# Mutating a nanobody against a CarD family regulator

The target is a CarD family transcriptional regulator from Anaeroplasma.

Target sequence: MYNVGDIVIYTLYGICTIQEETMRVFNGADAKYFVLVPLSDAKTRITIPAENPIILSRLHTLMNQDEAKDIIERIPFLENMWIDNDNQRKRDFSDIVKSGDREKILQMMKSIYTHASTLKNKGRKLHVSDEQCMRDGEKLILDELSYVLGKDRLLLAEEIKLKFNIDKD

Starting nanobody, numbered sequentially rather than by an antibody scheme: EVQLVESGGGVVQPGGSLRLSCVASRIILSLNIVAWYRQTPGNQRDWLATITPAGIPIYADSVKGRFTVSRDNAKNTVYLQMNSLRPEDTALYYCRDAQRQYWGQGTLVTVSS

Folding the sequences together gives this model.
């Protein structure tokens, strides 16, 4: 359950505060809404329906330090989720980024990283949509981990990349 | 049982300063997101400030520049330094562990001329 003042992560908007709880008329009835303000842009206001279960499933509180350290240590154990069909992969990766599920986002990122290494050996490049999903995932993960762990973003990015290369047999 | 205990409230003149403390039992505050709120009678609690586990502060616009949130991990304590106090800052002040939804009992701050 969320309260005004909570620090949340909402899709690609990243880390936000819940600044207001308000009532708006929707389809002739009063409905409850949250107003989110991104930390990166105090001028942006995002109004979301507070009782819509699909929207709420994309809203997450920040991890604590133990949770953040644990998810990093689990990276070597994440299984490859690469899908060869380009259209299906684009939809699935977009859904993963929107979900805010950190483990799935990291799994997606690891899969893209591994595939990119294979393509580089053949002189080929990732599809633009895969590069975008990688950048979106990196931003979401590094923003949160930086706020929780207080580590430099470049050092965090390097630590995660090293763990992508560890193959746990 | 987890308990959060606020202290440091009192009576102060306008323009004065107070430092509030929030001490926890049975949890480590530095692992969690901790926030300060205040409440006047008949009104909802107003959010004031939040501190992340990394020690990064986030402030409501109404108190930015006047209030500072910080912590001392060795004492398992989160502080709210309140400067340039005004009569409208008179309220019951609460700390909250936002990760676990724990609230303290509050400490009263009165700003009167």
């Amino acid at each position: 359950m969320y309260n005004v003042g909570d620090i949340v992560i909402y899709t690609l908007y990243g880390i936000c505060t819940i600044q207001e709880e308000t009532m708006r008329v929707f389809n002739g009835a009063d409905a409850k809404y949250f107003v989110l303000v991104p930390l990166s842009d105090a001028k942006t206001r995002i109004t979301i329906p507070a009782e819509n279960p699909i929207i709420l499933s994309r809203l997450h509180t920040l991890m604590n330090q133990d949770e953040a350290k644990d998810i990093i240590e689990r990276i070597p154990f994440l299984e490859n989720m690469w899908i060869d069909n380009d259209n299906q992969r684009k939809r699935d990766f977009s859904d993963i980024v929107k979900s805010g599920d950190r483990e799935k986002i990291l799994q997606m990122m690891k899969s893209i990283y591994t595939h990119a290494s294979t393509l580089k050996n053949k002189g080929r490049k990732l599809h633009v949509s895969d590069e975008q999903c990688m950048r979106d995932g990196e931003k979401l993960i590094l923003d949160e981990l930086s706020y929780v762990l207080g580590k430099d973003r470049l050092l965090l990015a390097e630590e995660i990349k090293l763990k992508f290369n560890i193959d746990k047999d | 049982e987890v308990q959060l205990v606020e202290s440091g409230g009192g009576v102060v003149q306008p323009g004065g300063s107070l430092r509030l403390s929030c001490v926890a039992s049975r949890i480590i505050l530095s692992l969690n997101i901790v926030a300060w709120y205040r409440q006047t009678p008949g009104n909802q609690r107003d959010w004031l400030a939040t501190i992340t586990p990394a020690g990064i502060p986030i402030y409501a616009d109404s108190v930015k520049g006047r209030f500072t949130v910080s912590r001392d991990n060795a004492k398992n304590t989160v502080y709210l330094q309140m400067n340039s106090l005004r009569p409208e800052d008179t309220a019951l002040y609460y700390c909250r562990d936002a990760q676990r939804q724990y609230w303290g009992q509050g400490t009263l701050v009165t700003v009167s001329s």

All structures and binding changes here are computed predictions, not lab measurements.

## CDR2 and its neighbouring loops

The first candidate, N32→D, I56→Y and Q101→G, is a large predicted loss for binding. In the starting binder, N32 in CDR1 hydrogen-bonds to target N64, I56 in CDR2 rests against target Y147, and Q101 in CDR3 grazes target N3. The model cannot place the mutant reliably, and no single mutation can be blamed.

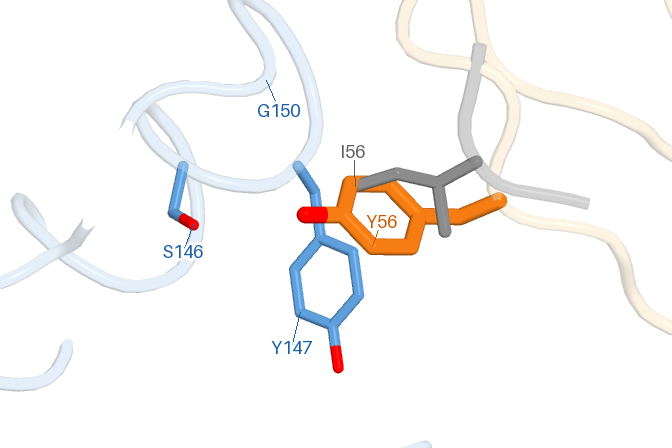
I56→Y near target S146, Y147 and G150, with the old side chain gray, the new one orange and target residues blue. The close-ups each come from a single predicted structure, whose polar contacts are dashed; the text counts only contacts that most of the models share.

Given A54→M, the model expects greatly diminished binding. The backbone of A54 in CDR2 hydrogen-bonds to that of target V148. Such a close approach may leave little room for methionine, though there is no dependable mutant structure to check.

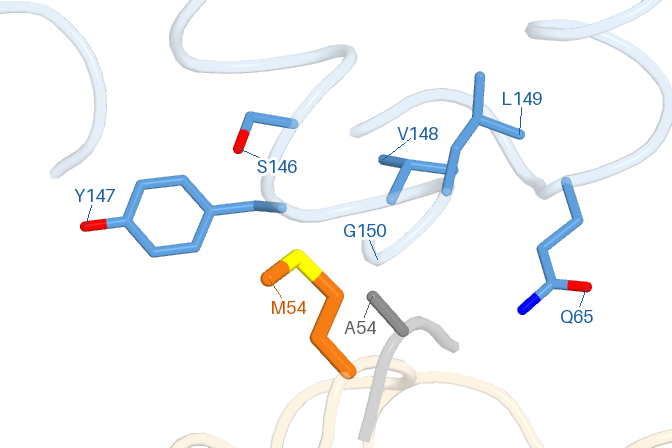
A54→M beside target Q65 and S146 through G150.

I56→V is predicted to bind more weakly than the parent sequence, the best design so far. Valine is one carbon smaller and may cover the ring of target Y147 less well, but its placement is uncertain.

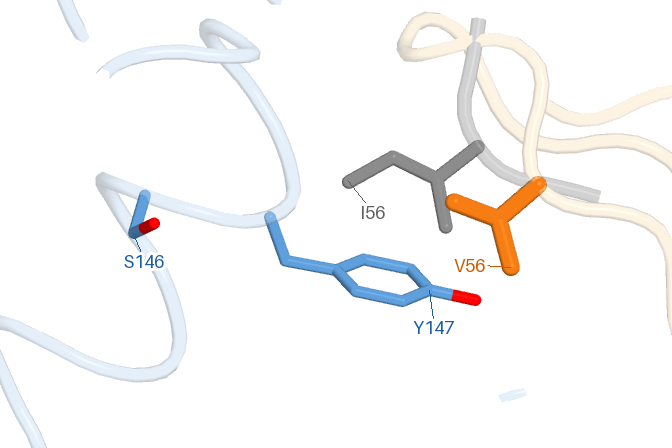
I56→V with target S146 and Y147.

For P53→S, predicted binding worsens sharply. P53 in CDR2 lies against target Q65, while the serine version finds no convincing fit. Proline restricts its own backbone, so it may help hold the loop in shape.

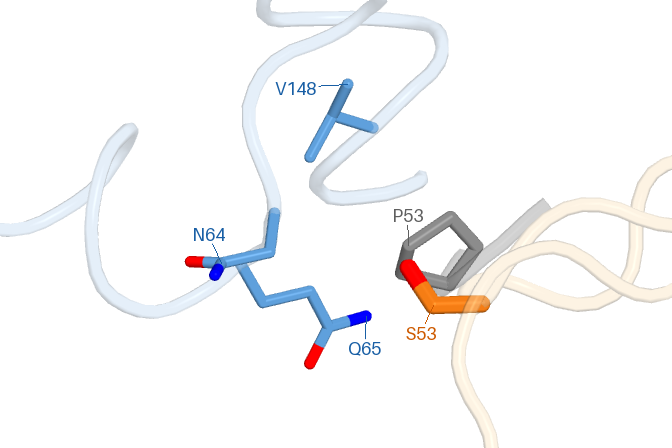
P53→S near target N64, Q65 and V148.

Per the model, binding after A54→T moves far downward. The complex becomes uncertain, and with it the backbone bond to target V148. Branched threonine and flexible methionine are both bigger than alanine, which suggests a size limit.

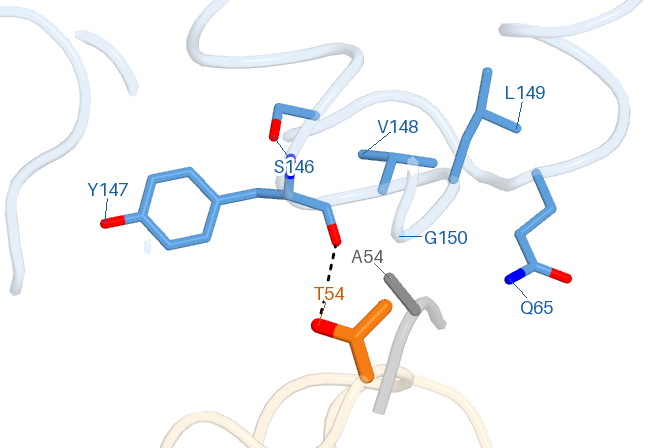
A54→T alongside target Q65 and S146 through G150.

Under P53→A, predicted affinity drops steeply. The model again loses track of where the binder sits. Neither alanine nor serine can stand in for the proline beside target Q65, so the ring itself probably matters.

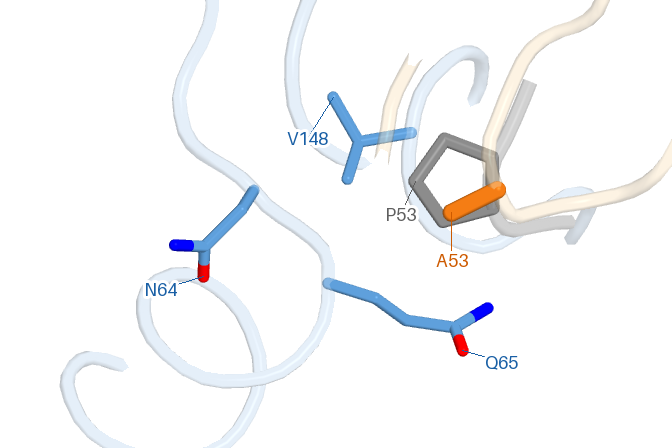
P53→A with target N64, Q65 and V148.

Combining S30→G, I33→L and I56→K is a large loss for modelled binding. In the parent's CDR1, S30 brushes target Q65 and I33 leans on target L62. Glycine may loosen that loop, leucine changes a hydrophobic shape, and lysine adds charge where I56 meets target Y147. Without a trustworthy structure, each remains a suspect.

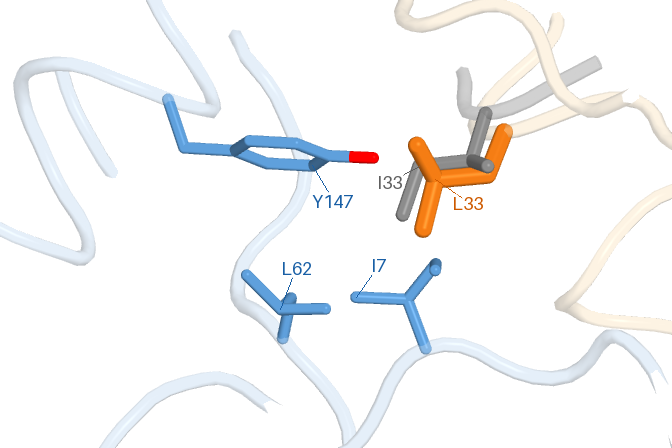
I33→L among target I7, L62 and Y147.

## CDR3 and the target strand around D6

Given R100→L, the model expects diminished binding. R100 in CDR3 makes only glancing contact with target N64, and the mutant has no settled position. The contacts do not explain this result.

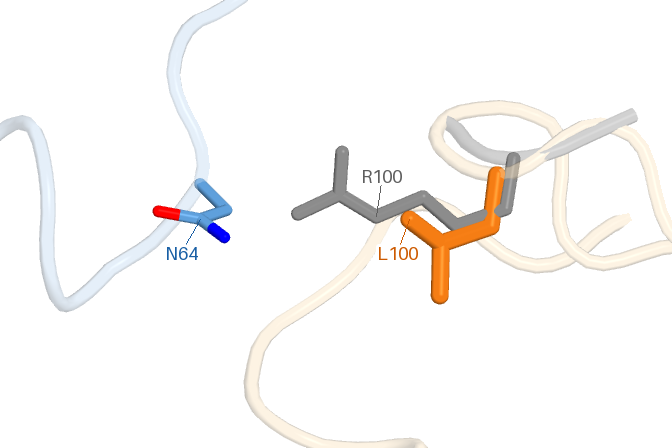
R100→L near target N64.

Against the parent sequence, A98→Q comes out stronger in the prediction. This CDR3 alanine hardly reaches target D6, whereas glutamine sits against it and hydrogen-bonds to the backbone of target I7. A longer, polar side chain plausibly bridges the gap to that strand. Framework W47 also gains contact with target T17, and Q98 is carried forward.

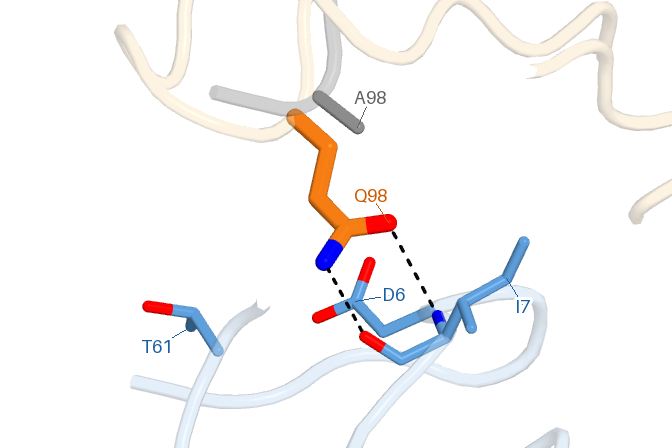
A98→Q with target D6, I7 and T61.

With S30→L, T50→A and R96→K together, predicted binding worsens greatly. S30 has no consistent partner, but T50 in CDR2 contacts target I7 and hydrogen-bonds to the backbone of target G5. R96 in CDR3 meets target N3 and forms a salt bridge with target D6. Alanine lacks the hydroxyl, and lysine keeps the charge in a different shape. Either could matter, but the mutant cannot be placed reliably.

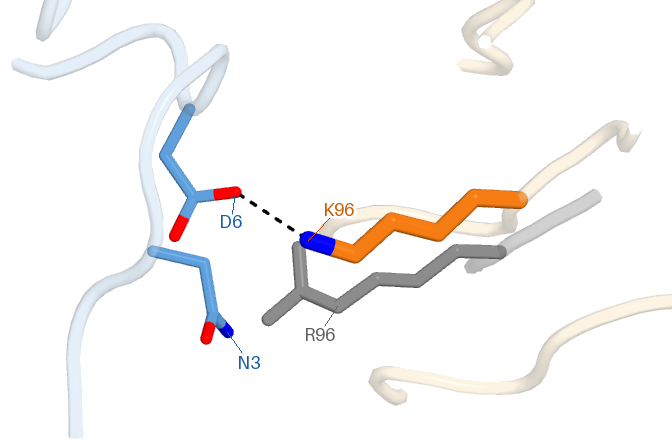
R96→K beside target N3 and D6.

Per the model, T50→L moves binding downward. Leucine still touches target I7 but loses the hydrogen bond to target G5, suggesting that threonine's hydroxyl is useful. Elsewhere, binder P53 gains target V148 while W47 loses target T17.

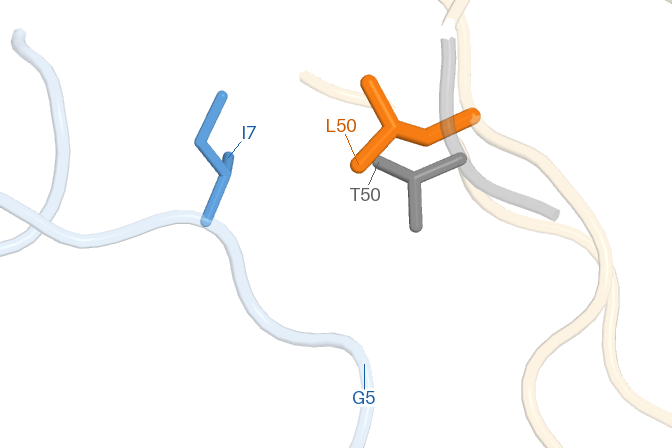
T50→L with target G5 and I7.

Under L31→N, P53→Y and R96→L, predicted affinity goes down. In CDR1, N31 settles against target Q65, which L31 only skims in this parent, and Y53 meets target Y147 instead of Q65. L96 has no steady partner, so the salt bridge to target D6 is gone. Binder I33, I56 and I58 also lose target L62, Y147 and L39, respectively. These losses apparently outweigh the new contacts.

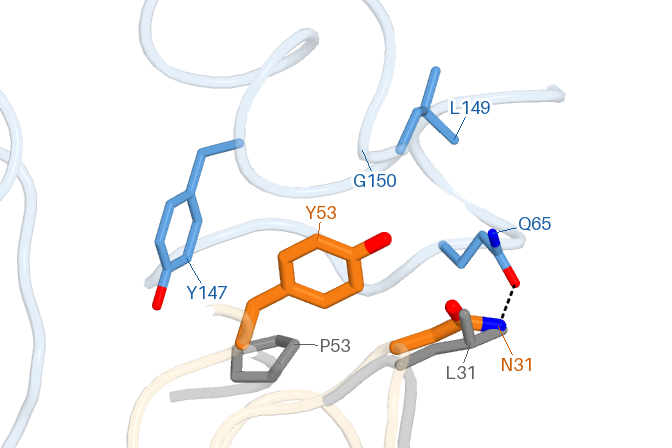
P53→Y and L31→N near target Q65 and Y147, with the old binder laid onto the new pose.

## The target surface around N64 and Y147

Q99→N is predicted to bind more strongly than the parent sequence. The shorter CDR3 amide keeps its hydrogen bond to the backbone of target L62 and adds contact with target N64, while binder L31 regains fuller contact with target Q65. Asparagine may simply fit this target loop more snugly. N99 joins the parent sequence.

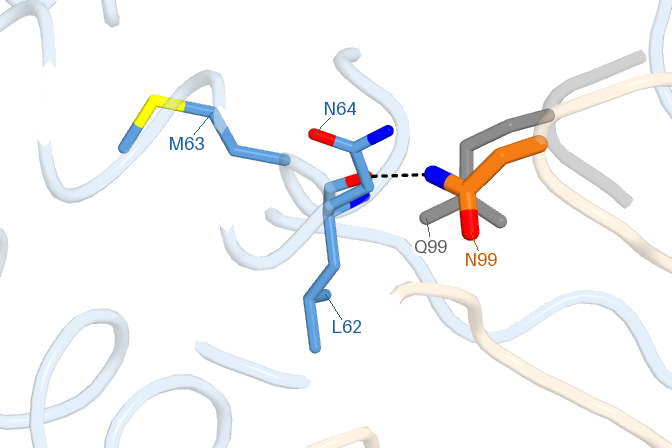
Q99→N along target L62, M63 and N64.

For T52→S, modelled binding worsens. T52 in CDR2 rests against target Y147 and hydrogen-bonds to its backbone, whereas serine merely grazes target L39. The binder shifts, and although I33 and W47 find new contacts, L31 loses target Q65 and D66. In this parent, threonine's methyl group may help position the hydroxyl.

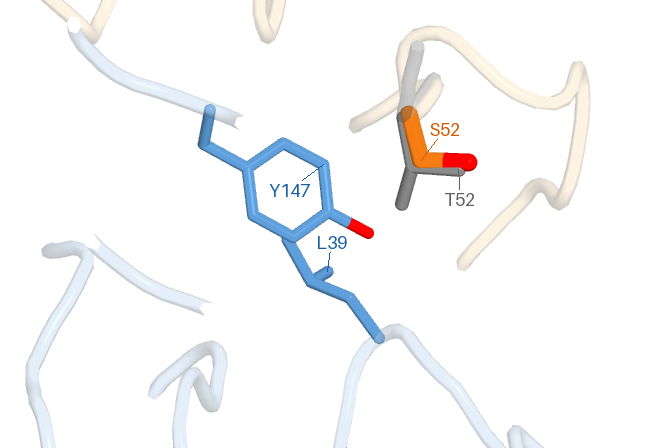
T52→S near target L39 and Y147, with the old binder laid onto the new pose.

After T52→I, R96→P and Q98→L, computed binding moves far downward. The replacements lack the polar groups that bond to target Y147, D6 and I7, respectively, and proline may distort the base of CDR3. No reliable complex emerges, and the effects cannot be separated.

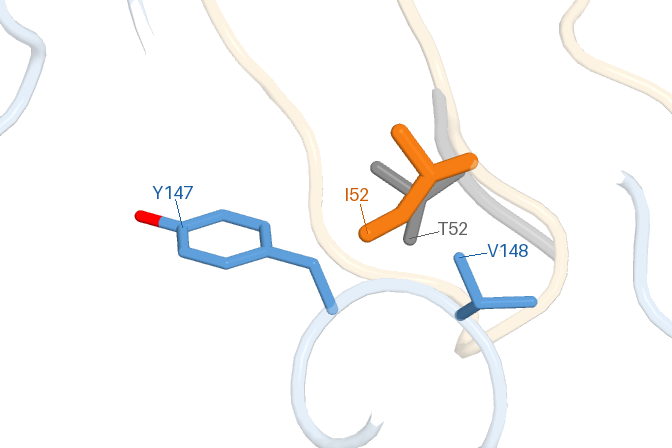
T52→I beside target Y147 and V148, with the variant laid onto the earlier design's pose.

Under L31→S, N32→D and T52→S, predicted affinity goes up. S31 keeps the backbone bond to target Q65 and trades leucine's packing for a hydrogen bond to target D66, a natural partner for a hydroxyl. D32 preserves the bond to target N64. This time S52 retains both interactions with target Y147, so its effect seems to depend on the surrounding sequence. All three are kept, with the credit going to the combination.

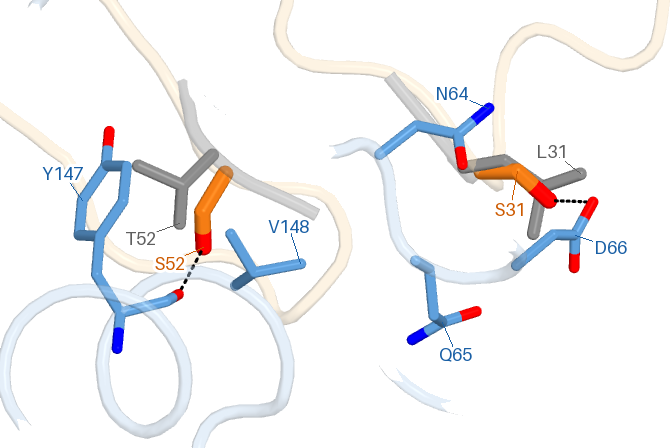
L31→S and T52→S with target N64, Q65, D66, Y147 and V148.

The set A54→G, Q98→L and R100→K is a predicted gain for binding. In this parent A54 lies against target L149, while G54 recovers the backbone bond to target V148, consistent with a preference for small residues. L98 gives up the hydrogen bond to target I7 and only brushes that strand, and K100 just reaches target N64, where R100 has no stable contact.

Binder W47 and I56 gain target Q19 and G150, respectively. Meanwhile Y37 loses its bond to target V4, and T50 and I58 lose target I7. The contacts alone do not show why this trade pays off. All three mutations are carried forward.

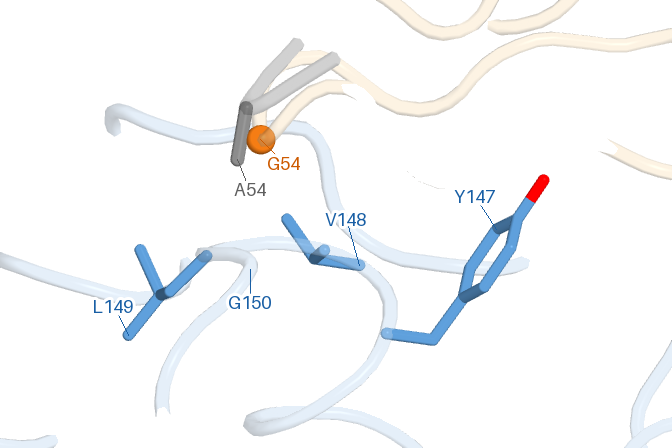
A54→G beside target Y147 through G150.

Given D32→Y, I51→R and L98→R, the model expects much poorer binding. D32 hydrogen-bonds to target N64, while I51 in CDR2 skims target Y147 and L98 skims target G5 and I7. Three larger side chains and a more positive charge may disrupt the fit, but the mutant's position is too uncertain to tell.

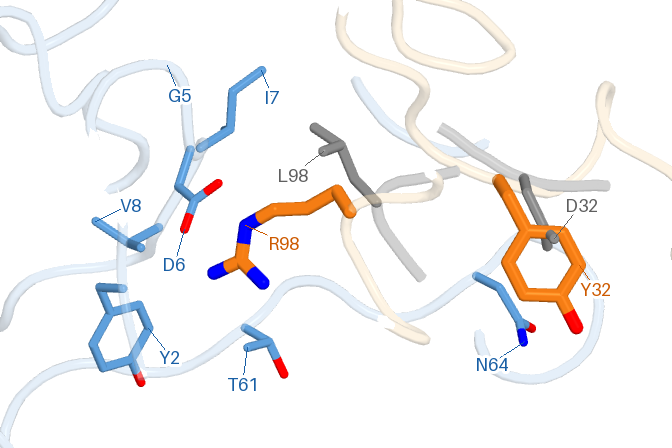
L98→R and D32→Y near target G5, D6, I7 and N64.

## The whole interface

The best design carries L31→S, N32→D, T52→S, A54→G, A98→L, Q99→N and R100→K. It is predicted to bind far better than the starting nanobody, and the model is confident in its interface.

Final sequence: EVQLVESGGGVVQPGGSLRLSCVASRIILSSDIVAWYRQTPGNQRDWLATISPGGIPIYADSVKGRFTVSRDNAKNTVYLQMNSLRPEDTALYYCRDLNKQYWGQGTLVTVSS

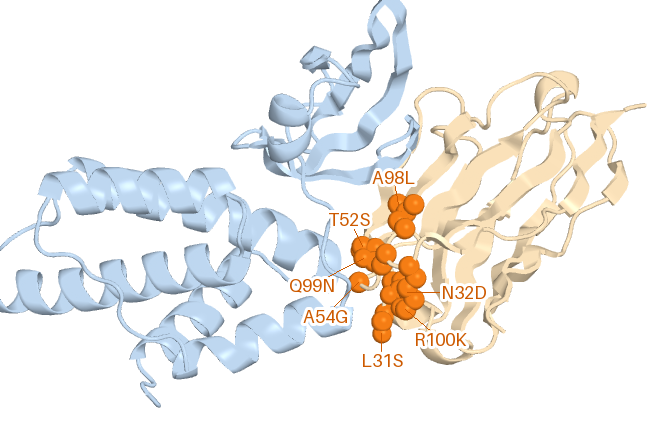
The final complex, with the target pale blue, the binder pale orange and side chains that differ from the start as orange spheres.

Along target L62 to D66, the predictions favor short polar side chains that can hydrogen-bond, here binder S31, D32 and N99, with hydrophobic I33 against target L62. Target D6 pairs with binder R96. Every candidate that replaces this arginine fares worse, though none changes it alone.

Around target Y147 and V148, they favor a hydroxyl at binder position 52, proline at 53, a tiny residue at 54 and isoleucine at 56, with I58 and framework W47 covering neighbouring surface. Threonine does better than leucine at binder position 50, while 98 accommodates either glutamine or leucine in improved designs.

The predictions argue against adding bulk at 54, removing the proline, trimming I56 or stripping several polar contacts at once. They also favor judging mutations in context: serine at 52 hurts alone, yet belongs to the best design alongside S31 and D32.